# A minibinder against a Gemella NifU domain protein

The starting design was a 70-residue minibinder that laid two helices across its target, the NIF system FeS cluster assembly NifU C-terminal domain-containing protein from Gemella.

Target sequence: MNKEYYETVDKIKFELEKIRPKLIKDGGNIEFINFKNGILKIRFLGECAHCELSHITLKYAIEKTIVEKIPEVNKVIEVKMSVV

Starting binder: HNLSKKERKKLIKEIIRTHRRITKLEEAMINLEDEYPPDDKEAQKIAKKNEKKLKKEKKLIYKLLEILLQ

A model of the two together, with the target as the first chain:
């Protein structure tokens, strides 16, 4: 792994940390999964019965912010939690 | 600007439907990456098709959300 990769991951994590307090206040959270080949994978944690539109709004706002601020990120993909 | 209650409900339904299509595309891309080596030509072809669809759907949901949140 090279310096540019770690610098990009640090930028990503910095942006996620700015958003996290609002997510926690609303009963959710966000997890960094990986960054590879310009693709950022994240996971949203926690949902309530009335959260679908709020989750959608937040996901796409986060994606827009990250892609605008961090040119190395070409795409953000949400990884769903598969826990039973 | 001045969406009626009926128009707002239709917009929210369309946003949710579009998001569900995006989620399916994202899952398909993850599954391709997990199941095939990165140099598999057929997987690359499917991935490019899915990337084009994903870009189109994301442009749509950004526009719909902009209208909803005005």
């Amino acid at each position: 792994m090279n310096k540019e990769y770690y610098e990009t991951v640090d930028k990503i994590k910095f942006e996620l940390e700015k958003i996290r307090p609002k997510l926690i206040k609303d009963g959710g959270n966000i997890e960094f999964i990986n960054f590879k080949n310009g693709i950022l994978k994240i996971r949203f944690l926690g949902e309530c019965a009335h959260c679908e539109l709020s989750h959608i709004t937040l996901k796409y706002a986060i994606e827009k912010t990250i892609v605008e601020k961090i040119p190395e990120v070409n795409k953000v993909i949400e990884v769903k939690m598969s826990v039973v | 600007h001045n969406l009626s209650k009926k128009e707002r409900k239709k917009l929210i339904k369309e946003i949710i439907r579009t998001h569900r299509r995006i989620t399916k595309l994202e899952e398909a891309m993850i599954n391709l990456e997990d199941e095939y080596p990165p140099d598999d030509k057929e997987a690359q072809k499917i991935a490019k098709k899915n990337e084009k669809k994903l870009k189109k759907e994301k442009k749509l949901i950004y526009k719909l959300l902009e209208i909803l949140l005005q």

Nothing here was measured: the structures were predicted, and each outcome came from comparing computed interfaces.

The binder's first helix set Ile12, Ile15, Ile16, His19 and Ile22 against a helical patch formed by the target's Leu53, Ile56 and Tyr60. Its second helix reached the same patch with Ile61, Tyr62, Leu65 and Leu68. Salt bridges lay alongside, joining binder Arg20, Glu26, Glu33, Glu51 and Lys58 to target Glu52, Lys59, Lys41, Lys75 and Glu63, respectively. Each new design was made from, and compared with, the best one so far, which we will call the baseline.

1. In the binder's second helix, L65I decreased predicted affinity for the target. Leucine had rested on target Ile56 and Tyr60, whereas isoleucine met Thr57 and Tyr60. Binder Ile15 also lost target Ile56, and binder Glu26 lost target Ile77 and Glu78, suggesting that branching nearer the backbone disturbed the wider fit.

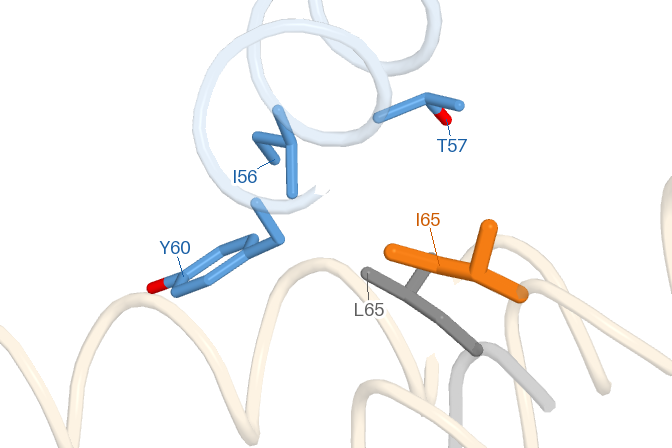
L65I beside target Ile56, Thr57 and Tyr60, with the old side chain gray, the new one orange and target residues blue. These views use one predicted model apiece and draw its polar contacts as dashes; a bond that most other predictions lack is treated as absent in the text.

2. Versus the baseline, E33Q+K58I was predicted to bind worse. Binder Glu33 had paired with target Lys41, while binder Lys58 had paired with target Glu63 and hydrogen-bonded to the Val76 backbone. The variant could not be placed reliably, and either lost charge may have mattered.

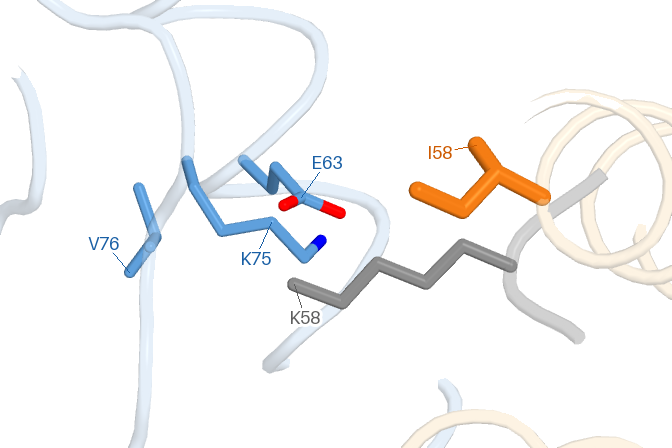
K58I with target Glu63, Lys75 and Val76.

3. The I12L variant and the baseline were expected to bind about the same. Both side chains reached target Leu53 from the first helix, although binder Leu68 lost touch with that residue. The position seemed to tolerate either hydrophobic shape, and the starting design remained the baseline.

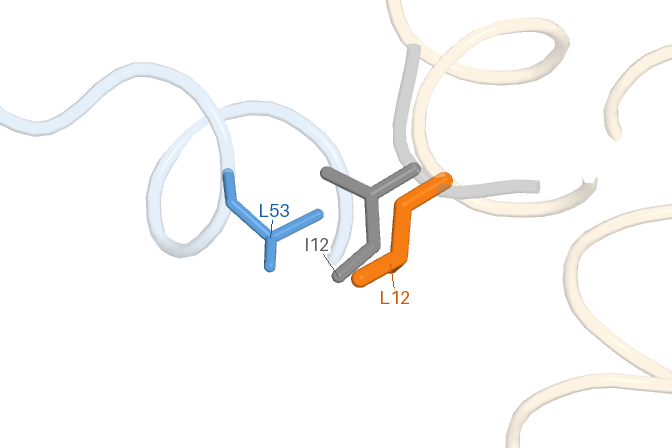
I12L next to target Leu53.

4. The K58Y+L65G change lowered modelled affinity. It removed both the charge facing target Glu63 and the side chain covering target Ile56 and Tyr60, and glycine also tends to destabilize helices. No dependable pose emerged, and the two effects could not be separated.

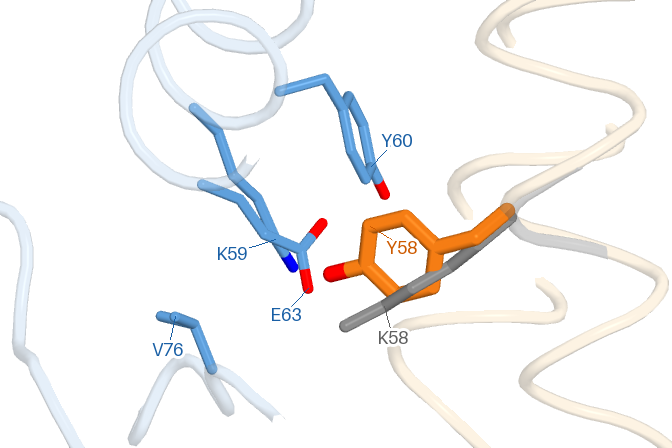
K58Y laid onto the earlier design's pose, with target Lys59, Tyr60, Glu63 and Val76.

5. Against the baseline, H19D was predicted to bind about equally well. Aspartate kept this first-helix position's packing against target Ile56 and Tyr60 and its hydrogen bond to Tyr60, and added a salt bridge to target Lys59. However, binder Glu26 lost its hydrogen bond to the target's Glu78 backbone, perhaps cancelling the gain. Histidine stayed.

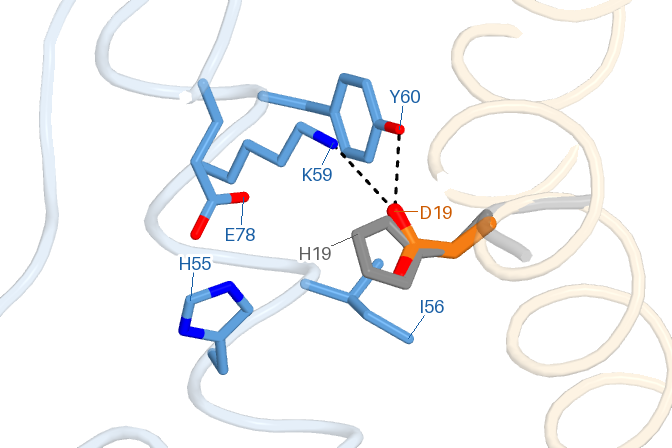
H19D among target His55, Ile56, Lys59, Tyr60 and Glu78.

6. The T23D variant was computed to bind tighter than the baseline. Threonine, on the first helix, had simply leaned against target Lys80. Aspartate kept that contact and formed salt bridges with target Lys59 and Lys80, which apparently outweighed repulsion from the target's nearby Glu78. This design became the baseline.

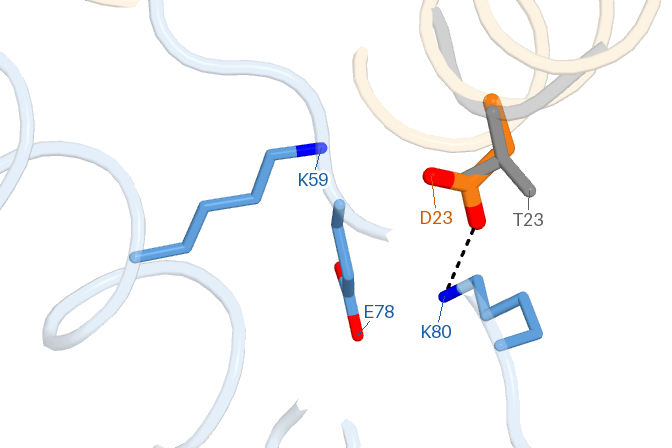
T23D with target Lys59, Glu78 and Lys80.

7. Within the second helix, K48A left predicted affinity essentially unchanged. Neither lysine nor alanine made lasting contact with the target, which probably explains the indifference. Binder Leu54 picked up a contact with target Lys75, but the replacement was not kept.

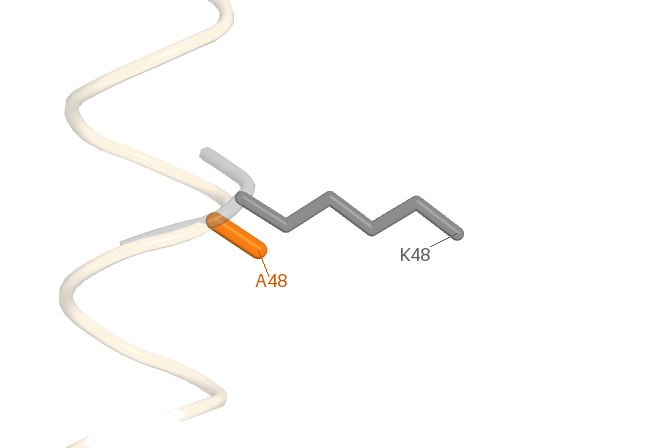
K48A, with no target residue near enough to draw.

8. Compared with the baseline, K58L was expected to bind worse. Leucine found target Tyr60 but gave up lysine's salt bridge and packing with target Glu63, along with its hydrogen bond to the Val76 backbone. A hydrophobic contact seemed a poor substitute for those polar links.

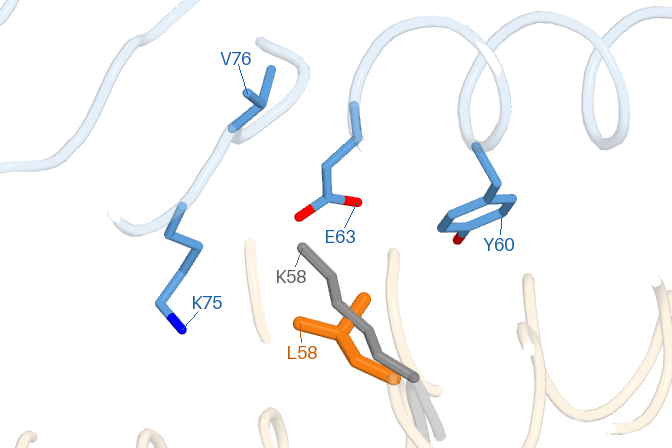
K58L near target Tyr60, Glu63, Lys75 and Val76.

9. Next came I16K, and the variant was predicted to bind tighter. This first-helix position exchanged packing against target Ile56 for packing against target Glu52. A long, positive side chain plausibly suited that acidic neighbour, although no salt bridge appeared between them. I16K joined T23D in the baseline.

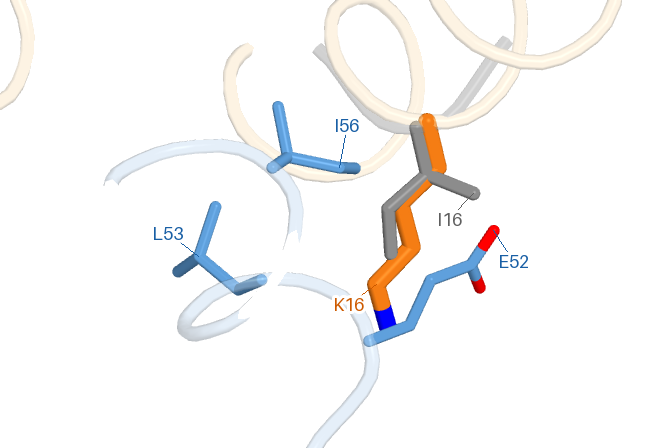
I16K beside target Glu52, Leu53 and Ile56.

10. The E26G+L65Y change sharply decreased computed affinity. Binder Glu26 had paired with target Lys59, lain against Ile77 and hydrogen-bonded to the Glu78 backbone, while binder Leu65 had touched target Tyr60. Glycine had no side chain to offer, and tyrosine may have been too bulky, but without a reliable pose the cause stayed open.

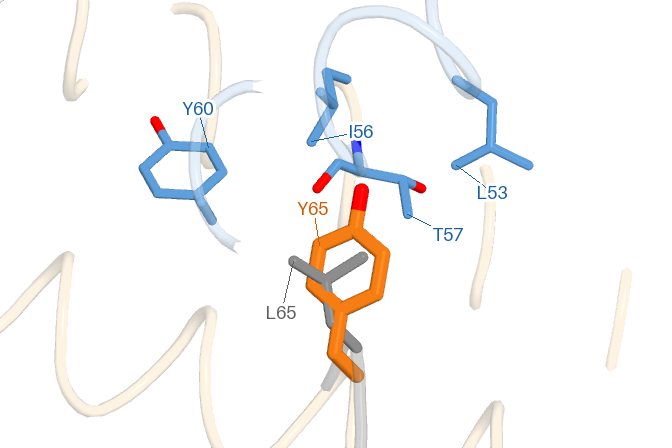
L65Y laid onto the earlier design's pose, with target Leu53, Ile56, Thr57 and Tyr60.

11. Versus the baseline, K58R was modelled as binding worse. Arginine preserved the salt bridge to target Glu63, but lost the packing there and the hydrogen bond to the target's Val76 backbone. Binder His19 and Ile22 also let go of target Tyr60. So lysine's shape seemed to matter as well as its charge.

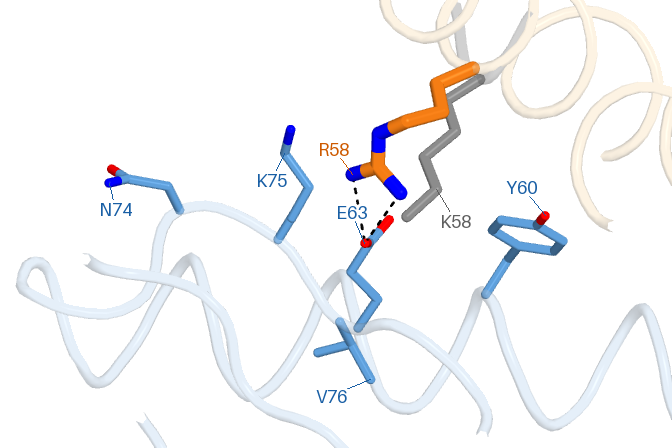
K58R with target Tyr60, Glu63, Asn74, Lys75 and Val76.

12. The I15F variant was predicted to bind far more weakly than the baseline. Isoleucine had touched only target Ile56, whereas phenylalanine also reached Leu53, Thr57 and Tyr60, and the binder shifted. Its second helix gained contacts, but binder Lys16 and Arg20 lost target Glu52, and binder Asp23 lost its bridge to target Lys59. The larger ring probably pushed the first helix out of register.

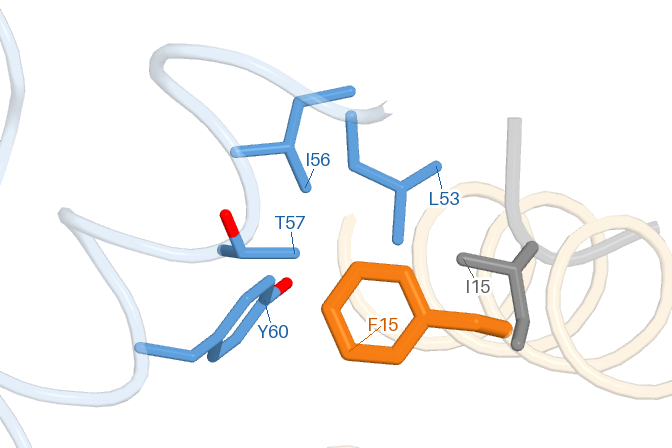
I15F against target Leu53, Ile56, Thr57 and Tyr60.

13. Within the binder, I15V+L65R greatly reduced expected affinity. Binder Ile15 had sat against target Ile56, and binder Leu65 against target Tyr60, while the variant found no trustworthy placement. Putting a charge into this hydrophobic patch was a plausible cause, though the shorter valine may have contributed.

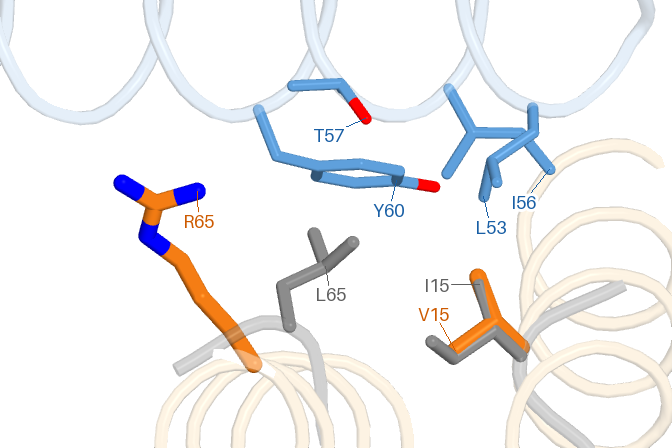
I15V+L65R laid onto the earlier design's pose, with target Leu53, Ile56, Thr57 and Tyr60.

14. Against the baseline, E27Q+K55E was predicted to bind better. Neither original residue had held a steady target contact. Afterwards, Gln27 on the binder's first helix just grazed target Lys80, and Glu55 on its second helix still had no steady partner. The contacts did not explain the gain, and neither replacement could be credited alone. Both were carried forward.

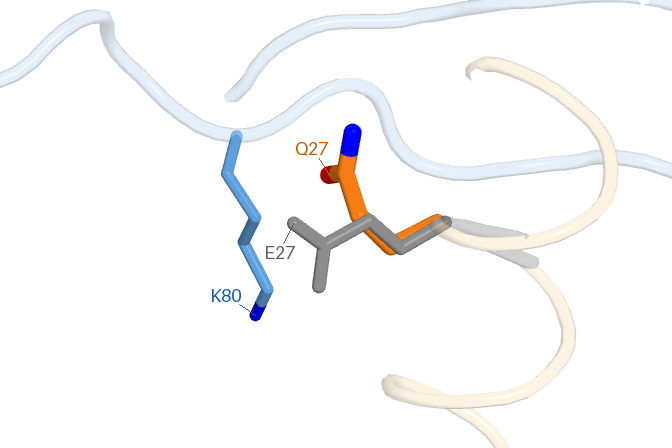
E27Q near target Lys80.

15. The E51Q+Y62K variant was computed to bind more weakly than this new baseline. On the second helix, position 51 lost its salt bridge to target Lys75. Binder Tyr62 had packed against target Tyr60 and Lys64 and hydrogen-bonded to Glu63 and the Tyr60 backbone, whereas lysine offered only a salt bridge to Glu63. Binder His19 and Ile22 also lost contacts with target Tyr60. Either replacement could have been responsible.

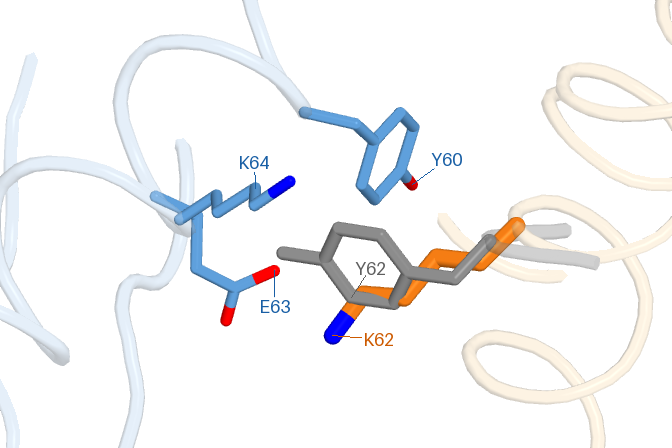
Y62K with target Tyr60, Glu63 and Lys64.

16. The H19W+I22D change cut predicted affinity severely. Tryptophan left target Tyr60 and lay against Glu52, His55 and Ile56, while aspartate replaced isoleucine's packing on Tyr60 with a hydrogen bond. Binder Gln27 gained a hydrogen bond to the target's Glu78 backbone, but binder Asp23 lost its bridge to target Lys59. Together, the replacements probably left target Tyr60 poorly covered.

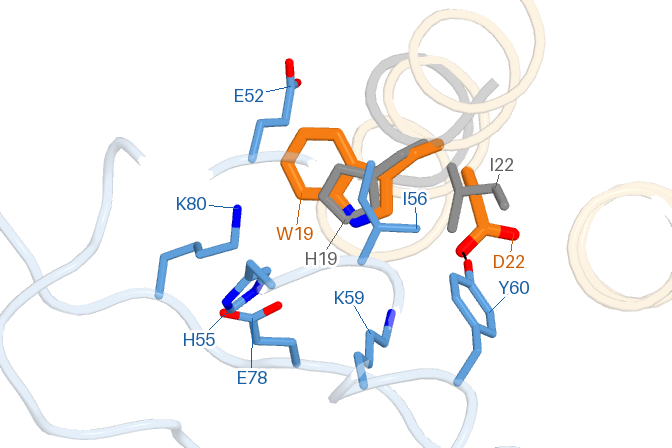
H19W+I22D among target Glu52, His55, Ile56, Lys59 and Tyr60.

17. Versus the baseline, E26N was predicted to bind far worse. Asparagine, shorter and neutral, presumably could not reproduce glutamate's links to target Lys59, Ile77 and the Glu78 backbone. No convincing pose emerged to confirm that, but this time the loss belonged to binder position 26 alone.

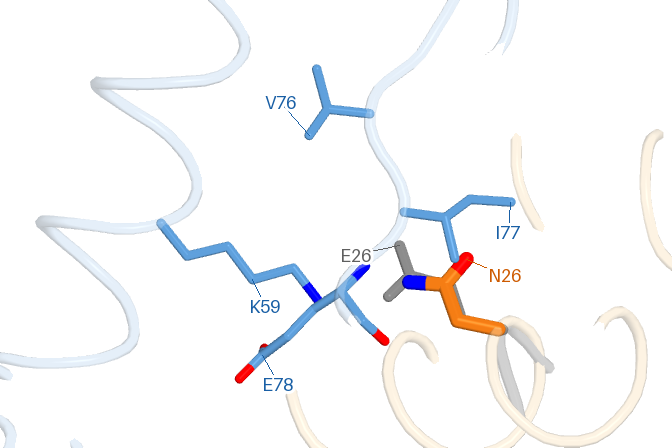
E26N laid onto the earlier design's pose, with target Lys59, Val76, Ile77 and Glu78.

The best design overall was design 14, carrying I16K+T23D+E27Q+K55E. It had a confidently modelled interface and was predicted to bind far better than the start.

Final binder: HNLSKKERKKLIKEIKRTHRRIDKLEQAMINLEDEYPPDDKEAQKIAKKNEKKLEKEKKLIYKLLEILLQ

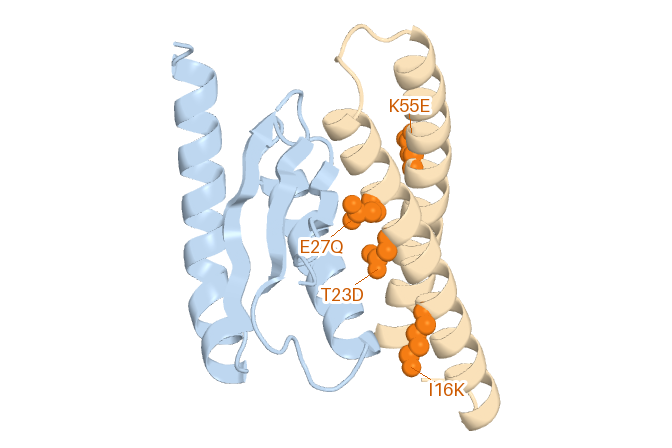
The whole final complex, with the target pale blue, the binder pale orange and the side chains changed from the start as orange spheres.

So what did this target want? Over its Leu53, Ile56 and Tyr60, the predictions favored closely fitted side chains: binder Ile15, Ile22 and Leu65, with isoleucine or leucine at 12 and histidine or aspartate at 19. Around that patch, they favored complementary charges of suitable length: binder Asp23 between target Lys59 and Lys80, binder Glu26 reaching target Lys59 and the neighbouring strand, binder Lys58 linking target Glu63 to the Val76 backbone, and binder Lys16 beside target Glu52. The preferred designs also retained binder Glu33, Glu51 and Tyr62, although these, like Ile22, were only changed in pairs.

The predictions disfavored a bulky ring at binder position 15, shortening and neutralizing Glu26, and every design that replaced Lys58 or Leu65, even conservatively. Extra hydrophobic contact did not pay when it came at the cost of the surrounding salt bridges and backbone hydrogen bonds.